Editing a minibinder against an AMOP domain-containing protein

The target is an AMOP domain-containing protein from Euteleostomi, possibly just one domain of it: MRKDTDSCERWMSCKSEFLKKYMHKVINDLPSCPCSYPTEVAYSTADIFDRIKRKDFRWKDASGPKEKLEIYKPTARYCIRSMLSLESTTLAAQHCCYGDNMQLITRGKGAGTPNLISTEFSAELHYKVDILPWIICKGDWSRYNEARPPNNGQKCTESPSDEDYIKQFQEAREY

We start from this 68-residue minibinder: QLLDLSNEELEEEIEELKARLRKRLRRLDKDGNGNTKLKERVKAEIEFLEFLKDWYRDDDDDDDDDDQ

Predicted complex (target, then binder):
């Protein structure tokens, strides 16, 4: 009991100087999420120009059964993950999730959150760094999203609505 | 793929990855300044792996220390 609480708090409240610097690099290095799901990732990868970073980023689908979206991103229907390149300066990957209407989920329990470790670098470390904290914190997406903010740098329409978002907060308190 | 590696197995994997990256960094240093972004990435990878090693070592510490 106390150990589980300490472990979750440690992940969500840790203010280590290294983590702060790493998150700054992640925010500055990772692409912004496209506002619409790029359907070509269902069959291959997609090159998308990022207007803010002024360069192309390659994306791959992250919607398959191994992603277990019904558990980790329960309102998402599709997700994508940015791919590492020779120009990457971190191990991180941007992670973006979309609803049935193929529009970006910008907040709440279905929103994508940056992966501090790309699955291309190590699936095992990705699990320990990006997935396990979610499990240890009993699926508290609201605290998780504070530590790993969903990206809406393109200023896509907010989703879900304010009413549905508030409802999700009420449900999160019961986990 | 073993997504449920124990912390000891993860530490061993981290140390092996760090060793490979340090060897890669030494090669890049020999090649000069033409690989500046690659050197920065490799250094960042090593630093993050070192952080993870210490992070998970603390999770394995004795229960008595956690009660403080």
């Amino acid at each position: 009991m106390r150990k589980d609480t300490d472990s979750c708090e440690r992940w969500m409240s840790c203010k280590s100087e290294f983590l702060k610097k790493y998150m700054h690099k992640v925010i500055n290095d990772l692409p912004s999420c496209p506002c619409s799901y790029p359907t070509e990732v269902a069959y291959s990868t997609a090159d998308i120009f990022d207007r803010i970073k002024r360069k192309d980023f390659r994306w791959k689908d992250a919607s398959g059964p191994k992603e277990k979206l019904e558990i980790y991103k329960p309102t998402a229907r599709y997700c994508i993950r940015s791919m590492l390149s020779l120009e990457s300066t971190t191990l991180a990957a941007q992670h973006c999730c979309y609803g049935d209407n193929m529009q970006l989920i910008t907040r709440g329990k279905g929103a994508g959150t940056p992966n501090l470790i790309s699955t291309e670098f190590s699936a095992e470390l990705h699990y320990k760094v990006d997935i396990l904290p979610w499990i240890i914190c009993k699926g508290d997406w609201s605290r998780y999203n504070e530590a790993r903010p969903p990206n809406n740098g393109q200023k896509c329409t907010e989703s879900p609505s304010d009413e549905d978002y508030i409802k999700q907060f009420q449900e999160a308190r019961e986990y | 793929q073993l997504l449920d590696l124990s912390n000891e197995e993860l530490e061993e994997e981290i140390e092996e990855l760090k060793a490979r990256l340090r060897k890669r960094l030494r090669r890049l240093d020999k090649d000069g300044n033409g690989n500046t972004k690659l050197k920065e990435r490799v250094k960042a990878e090593i630093e993050f792996l070192e952080f993870l090693k210490d992070w998970y070592r603390d999770d394995d510490d004795d229960d008595d220390d956690d009660d403080q």

Every structure and binding outcome here is a computer prediction, not a measurement.

Variant 1. We begin with two edits, L10Q and F48L. In the binder's first helix, L10 rests against target L125 and K128; in its second, F48 sits among target F18, Y22, L91 and I117. Against the target, the pair makes for a worse predicted binder. No reliable bound arrangement emerges, so we have no new contacts to inspect. Both edits plausibly give up hydrophobic contact, though we cannot divide the blame. The starting sequence remains our working design.

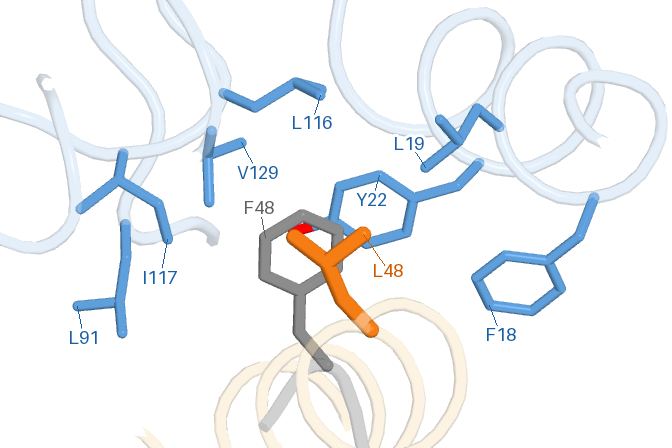
F48L near target F18, Y22, L91 and I117, with the old side chain in gray, the new one in orange and target residues in blue. Dashes in these pictures mark polar contacts in a single prediction; the description keeps to bonds found in a majority of the models.

Variant 2. Next comes G34A, in a binder loop where the glycine has no lasting contact with the target. The edit renders the binder about as potent as before at binding the target, by prediction. The alanine finds no partner either, and a salt bridge from binder D58 to target R10 disappears at little apparent cost. An extra methyl group away from the interface probably has little to offer, and we keep the glycine.

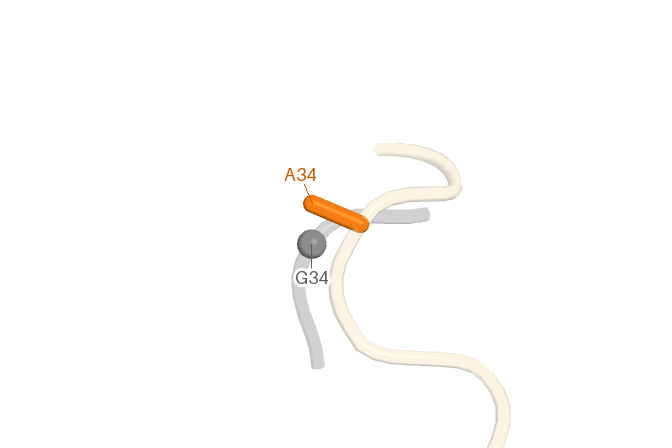
G34A, with the old binder laid onto the new pose and no target residue close enough to draw.

Variant 3. Now take E45N, in the second helix, where the glutamate lies against target L91 and F121. This edit greatly strengthens predicted binding to the target. The asparagine nestles against target T90 and L91, and binder L17 gains contact with target S122. Why might that help? Burying a charge beside hydrophobic side chains is costly, and a shorter, neutral amide likely eases that cost. N45 enters the working design.

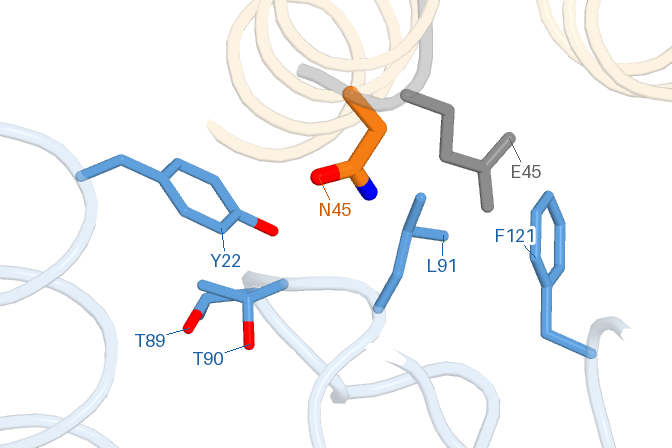
E45N, with target Y22, T89, T90, L91 and F121.

Variant 4. We stay on the second helix for L38M and A44L. L38 has no consistent target partner, and A44 only grazes target K25. Against the target, these edits make for a better binder in the prediction. M38 reaches target E87 and T89, while L44 lies against target F18, Y22 and K25, although binder L3 loses target Y127 and binder N45 loses target T90. The longer side chains seem to cover surface that was going unused. Either could be responsible, and both go forward.

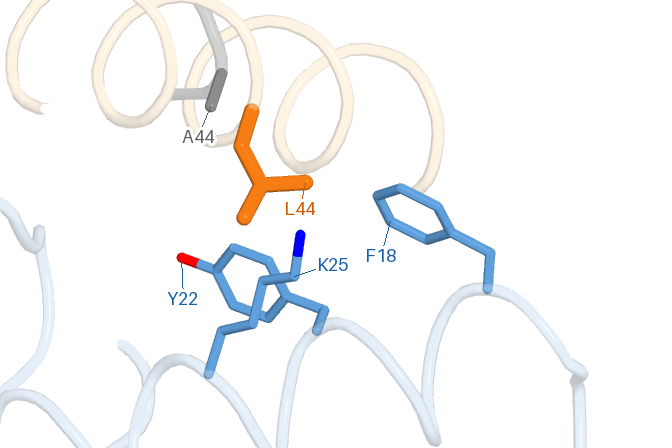
A44L, with target F18, Y22 and K25.

Variant 5. Here we combine R24L and W55D. R24, in the first helix, hydrogen-bonds to the target backbone at L86 and S88. W55, in the second, lies against target R10, W11 and C14 and makes a backbone hydrogen bond with R10. The edits are predicted to render the binder far less potent at binding the target. L24 merely brushes target E87, S88 and T89, and D55 trades the tryptophan's contacts for a salt bridge to target K15. Binder L49 and L52 also lose target F121 and L125, respectively. One salt bridge is probably poor compensation for all this, and we keep neither edit.

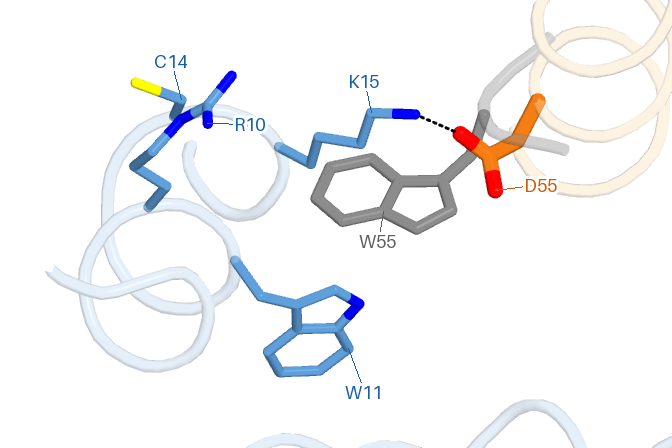
W55D, with target R10, W11, C14 and K15.

Variant 6. This one carries L5R, R24K, F51D and L52E. L5, in the binder's opening loop, touches target E124, and R24 makes the backbone hydrogen bonds we just saw. On the second helix, F51 contacts target S16, F18 and L19, and L52 contacts target L125 and V129. Together the edits sharply weaken computed binding to the target, and the binder has no dependable placement. Putting acids against a largely hydrophobic surface is a likely cause, but with four edits at once that is only a suspicion. The working design stands.

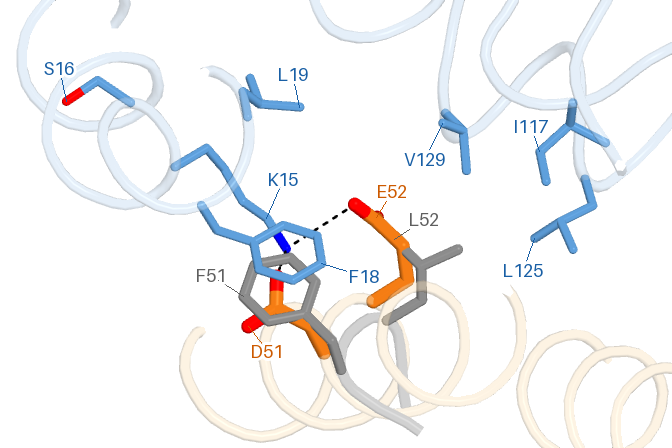
F51D and L52E, with target residues including S16, F18, L19, L125 and V129.

Variant 7. Let us look at F51A on its own, replacing the ring that lies against target S16, F18 and L19. Against the target, it makes for a far worse predicted binder. The alanine still touches F18 and L19 but loses S16. Binder F48 picks up target L19 and L91, while binder M38 loses target E87 and T89, suggesting that the fit shifts. A methyl group apparently cannot cover this patch as a phenyl ring does, so F51 stays.

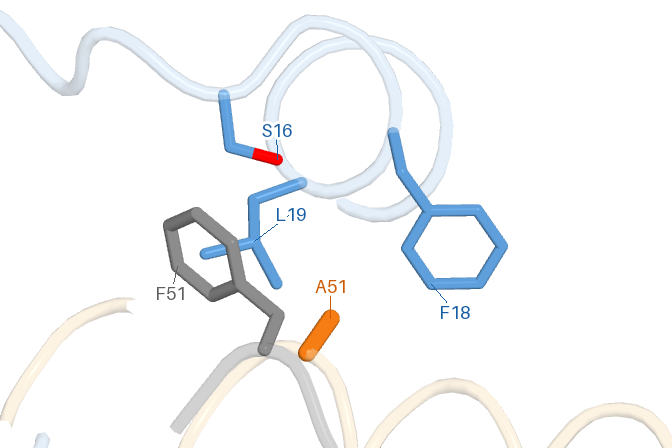
F51A, with target S16, F18 and L19.

Variant 8. Our next pair is F48Y and Y56L, both in the second helix. F48 currently contacts target F18, Y22, L116 and I117. Y56 rests on target W11 and K128 and hydrogen-bonds to the K128 backbone. The pair renders the binder far less potent at binding the target, as modelled, and its position on the target is uncertain. The added hydroxyl at 48 might be hard to accommodate, or the ring at 56 might be missed; this variant cannot tell us which. We leave the working design alone.

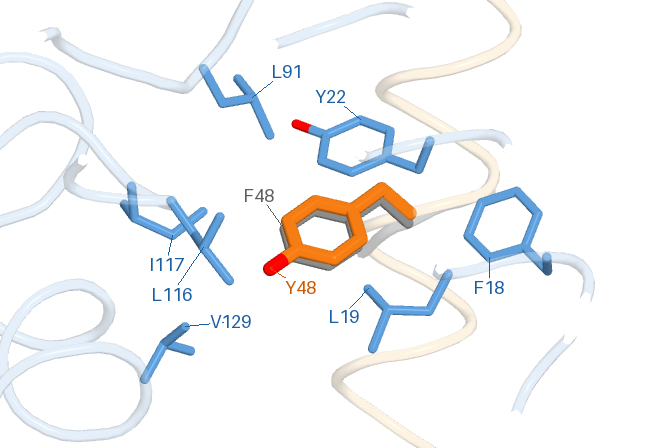
F48Y, with target residues including F18, Y22, L116 and I117.

Variant 9. Now W55H, at the tryptophan that covers target R10, W11 and C14 and has the backbone hydrogen bond with R10. The edit weakens predicted binding to the target. Histidine retains only the W11 contact, though binder L3 regains target Y127. Taken with the aspartate in variant 5, this suggests that the site favors tryptophan's broad, mostly nonpolar surface over a smaller polar group. We keep W55.

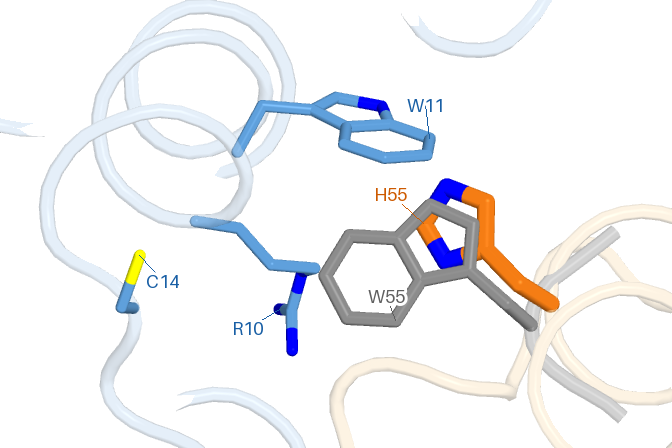
W55H, with target R10, W11 and C14.

Variant 10. Consider L5I with F51Y. Binder L5 touches target E124, and F51 lies on target S16, F18 and L19. Against the target, these edits are expected to make for a far worse binder. Yet both new residues keep the same partners, and contact with target L125 simply passes from binder L52 to binder L17. The contacts do not explain so large a drop, nor tell us which edit causes it. Neither is carried forward.

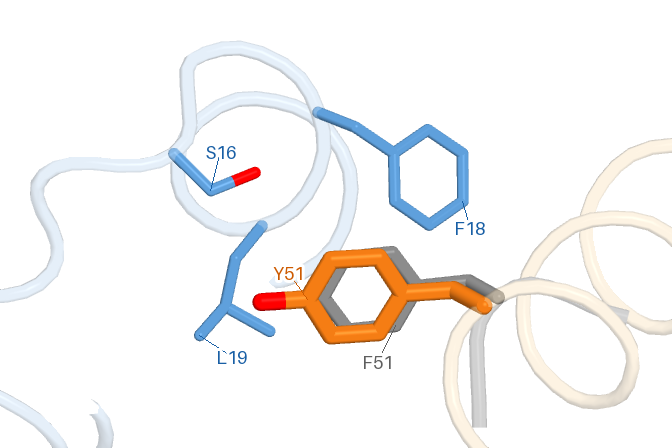
F51Y, with target S16, F18 and L19.

Variant 11. Here the edits are L2P, E47S, L52W and D59M. L2, in the opening loop, has no regular partner. Along the second helix, E47 touches target F18, L52 touches target L125 and V129, and D59 forms a salt bridge with target R10. The set renders the binder more potent at binding the target, according to the prediction. P2 skims target E124, S47 keeps F18, W52 spans target W11, L19 and V129, and M59 lies along R10. Binder D62 takes over the salt bridge to R10, while binder W55 loses its hydrogen bond there. The larger ring at 52 may fill the hydrophobic site better, but the gain belongs to the set, and all four edits join the working design.

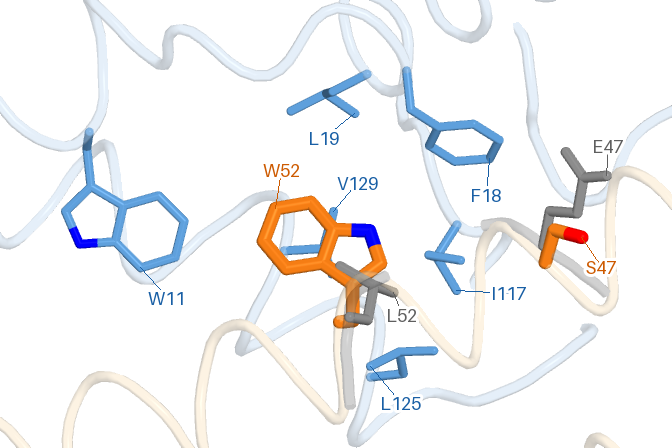
L52W and E47S, with target residues including W11, F18, L19 and V129.

Variant 12. We turn to Q1S, P2R and L21W. In the opening loop, Q1 has no persistent contact and P2 only skims target E124; in the first helix, L21 sits against target L91 and F121. These edits greatly weaken modelled binding to the target. S1 and R2 find no stable partners, and W21 adds target T89 to the leucine's contacts. Meanwhile binder L3 loses target A123 and E124, and binder D4 loses target Y127. The bulky ring may shift the binder, or the loop edits may unsettle their neighbors. We discard all three.

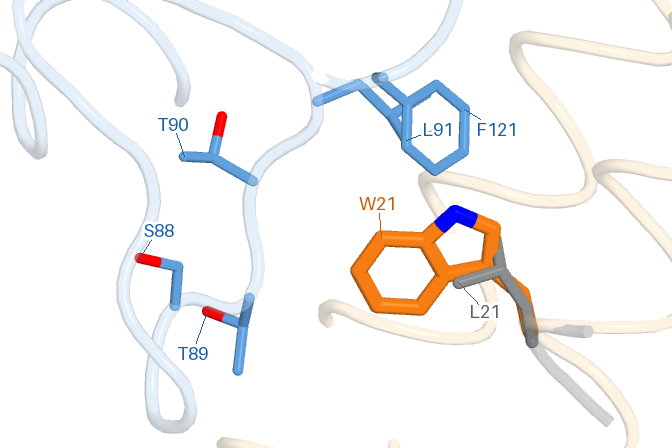
L21W, with target S88, T89, T90, L91 and F121.

Variant 13. Next is F48G, at the ring surrounded by target F18, Y22, L116 and I117. Against the target, the edit makes for a far worse binder by prediction. Glycine only just reaches F18 and Y22. Binder W52 gains target L116, but binder D4 loses its salt bridge to target K128. Removing the side chain probably leaves a cavity, and glycine also tends to destabilize a helix. The working design keeps its ring.

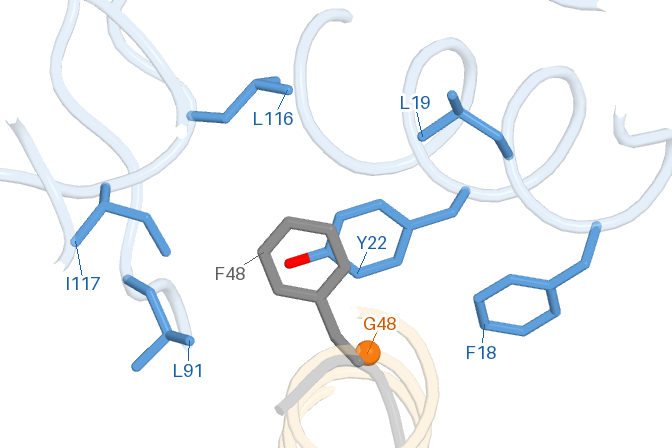
F48G, with target residues including F18, Y22, L116 and I117.

Variant 14. Now we have R41E, F48Y and Y56F, all in the second helix. R41 forms a salt bridge with target D29 and touches target T89. F48 occupies the pocket we just saw, and Y56 contacts target K128 and L132, with a hydrogen bond to the K128 backbone. The three are predicted to render the binder more potent at binding the target. E41 keeps T89 and pairs with target K25 instead. Y48 contacts target F18, Y22, L91 and I117 and hydrogen-bonds to the backbone of target L116, while F56 lies against target W11, K128 and V129. Recall that variant 8 also had F48Y. Its different fate may reflect the loss of the ring at 56, although the surrounding sequence differs too. We carry all three forward without crediting any one.

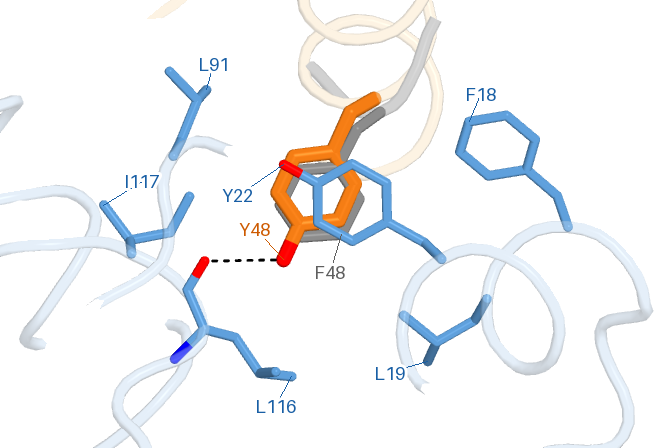
F48Y, with target F18, Y22, L91, L116 and I117 among the residues drawn.

Variant 15. We move to the acidic end of the second helix for D62E and D66A. By now D62 only brushes target R10, and D66 has no steady partner. The edits leave predicted binding to the target essentially unchanged. E62 forms a salt bridge with R10, binder M59 regains contact with that arginine, and A66 stays uninvolved. An exposed salt bridge competes with water, which may be why we see little benefit. The working design stays as it is.

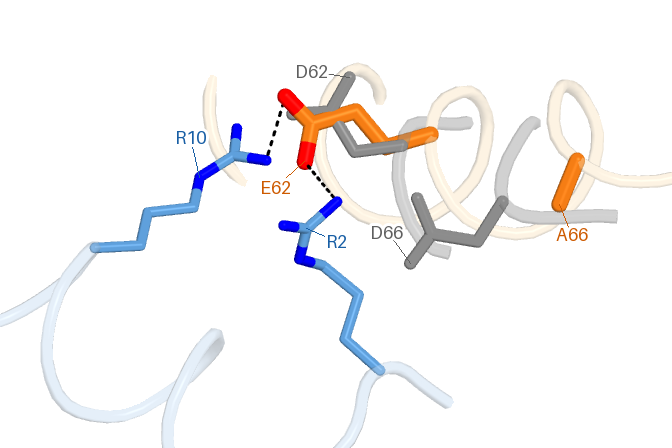
D62E and D66A, with target R2 and R10.

Variant 16. Take L49Y, where the second-helix leucine fits against target L91 and F121. Against the target, this edit makes for a far worse computed binder, with no trustworthy bound structure. Tyrosine is longer and has a polar tip, so it likely crowds a snug hydrophobic site. We keep L49.

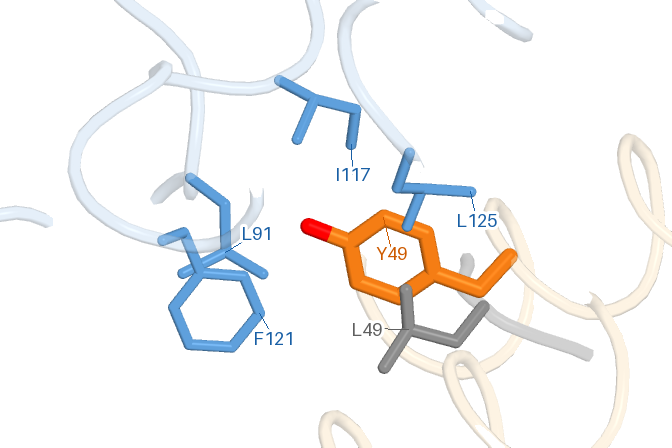
L49Y, with target L91, I117, F121 and L125.

The best design overall is therefore variant 14, predicted to bind far better than the start: QPLDLSNEELEEEIEELKARLRKRLRRLDKDGNGNTKMKEEVKLNISYLEFWKDWFRDMDDDDDDDDQ

It carries L2P, L38M, R41E, A44L, E45N, E47S, F48Y, L52W, Y56F and D59M.

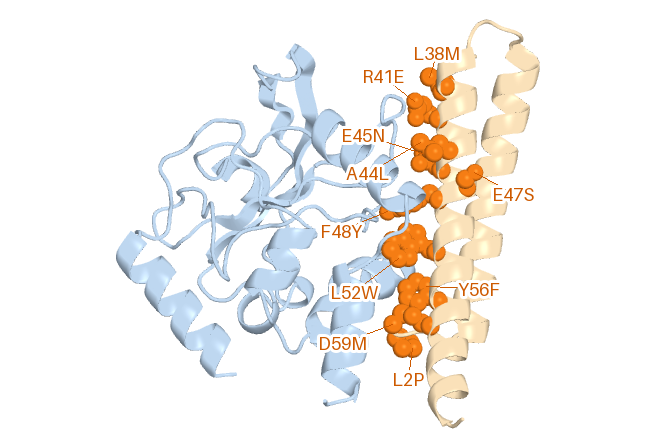
The whole final complex, with the target in pale blue, the binder in pale orange and side chains that differ from the start as orange spheres.

So what does this target want? The predictions favor a binder whose second helix presents a broad hydrophobic face. That means an aromatic ring at binder position 48 among target F18, Y22, L91 and I117, phenylalanine at 51 over target F18 and L19, and tryptophan at 55 against target W11 and C14. Beside target L91, they favor a neutral amide at binder position 45 and leucine at 49. The clearest evidence comes from these positions, each edited alone.

With less certainty, because the edits came in groups, they favor binder L44 against target F18 and Y22, binder W52 and F56 against target W11 and V129, and binder E41 facing target K25. The opening loop and first helix complete the interface along target F121 to K128. The predictions argue against shrinking the central rings, putting acids on the hydrophobic face or placing tyrosine at 49, and they show little reward for another salt bridge at the edge.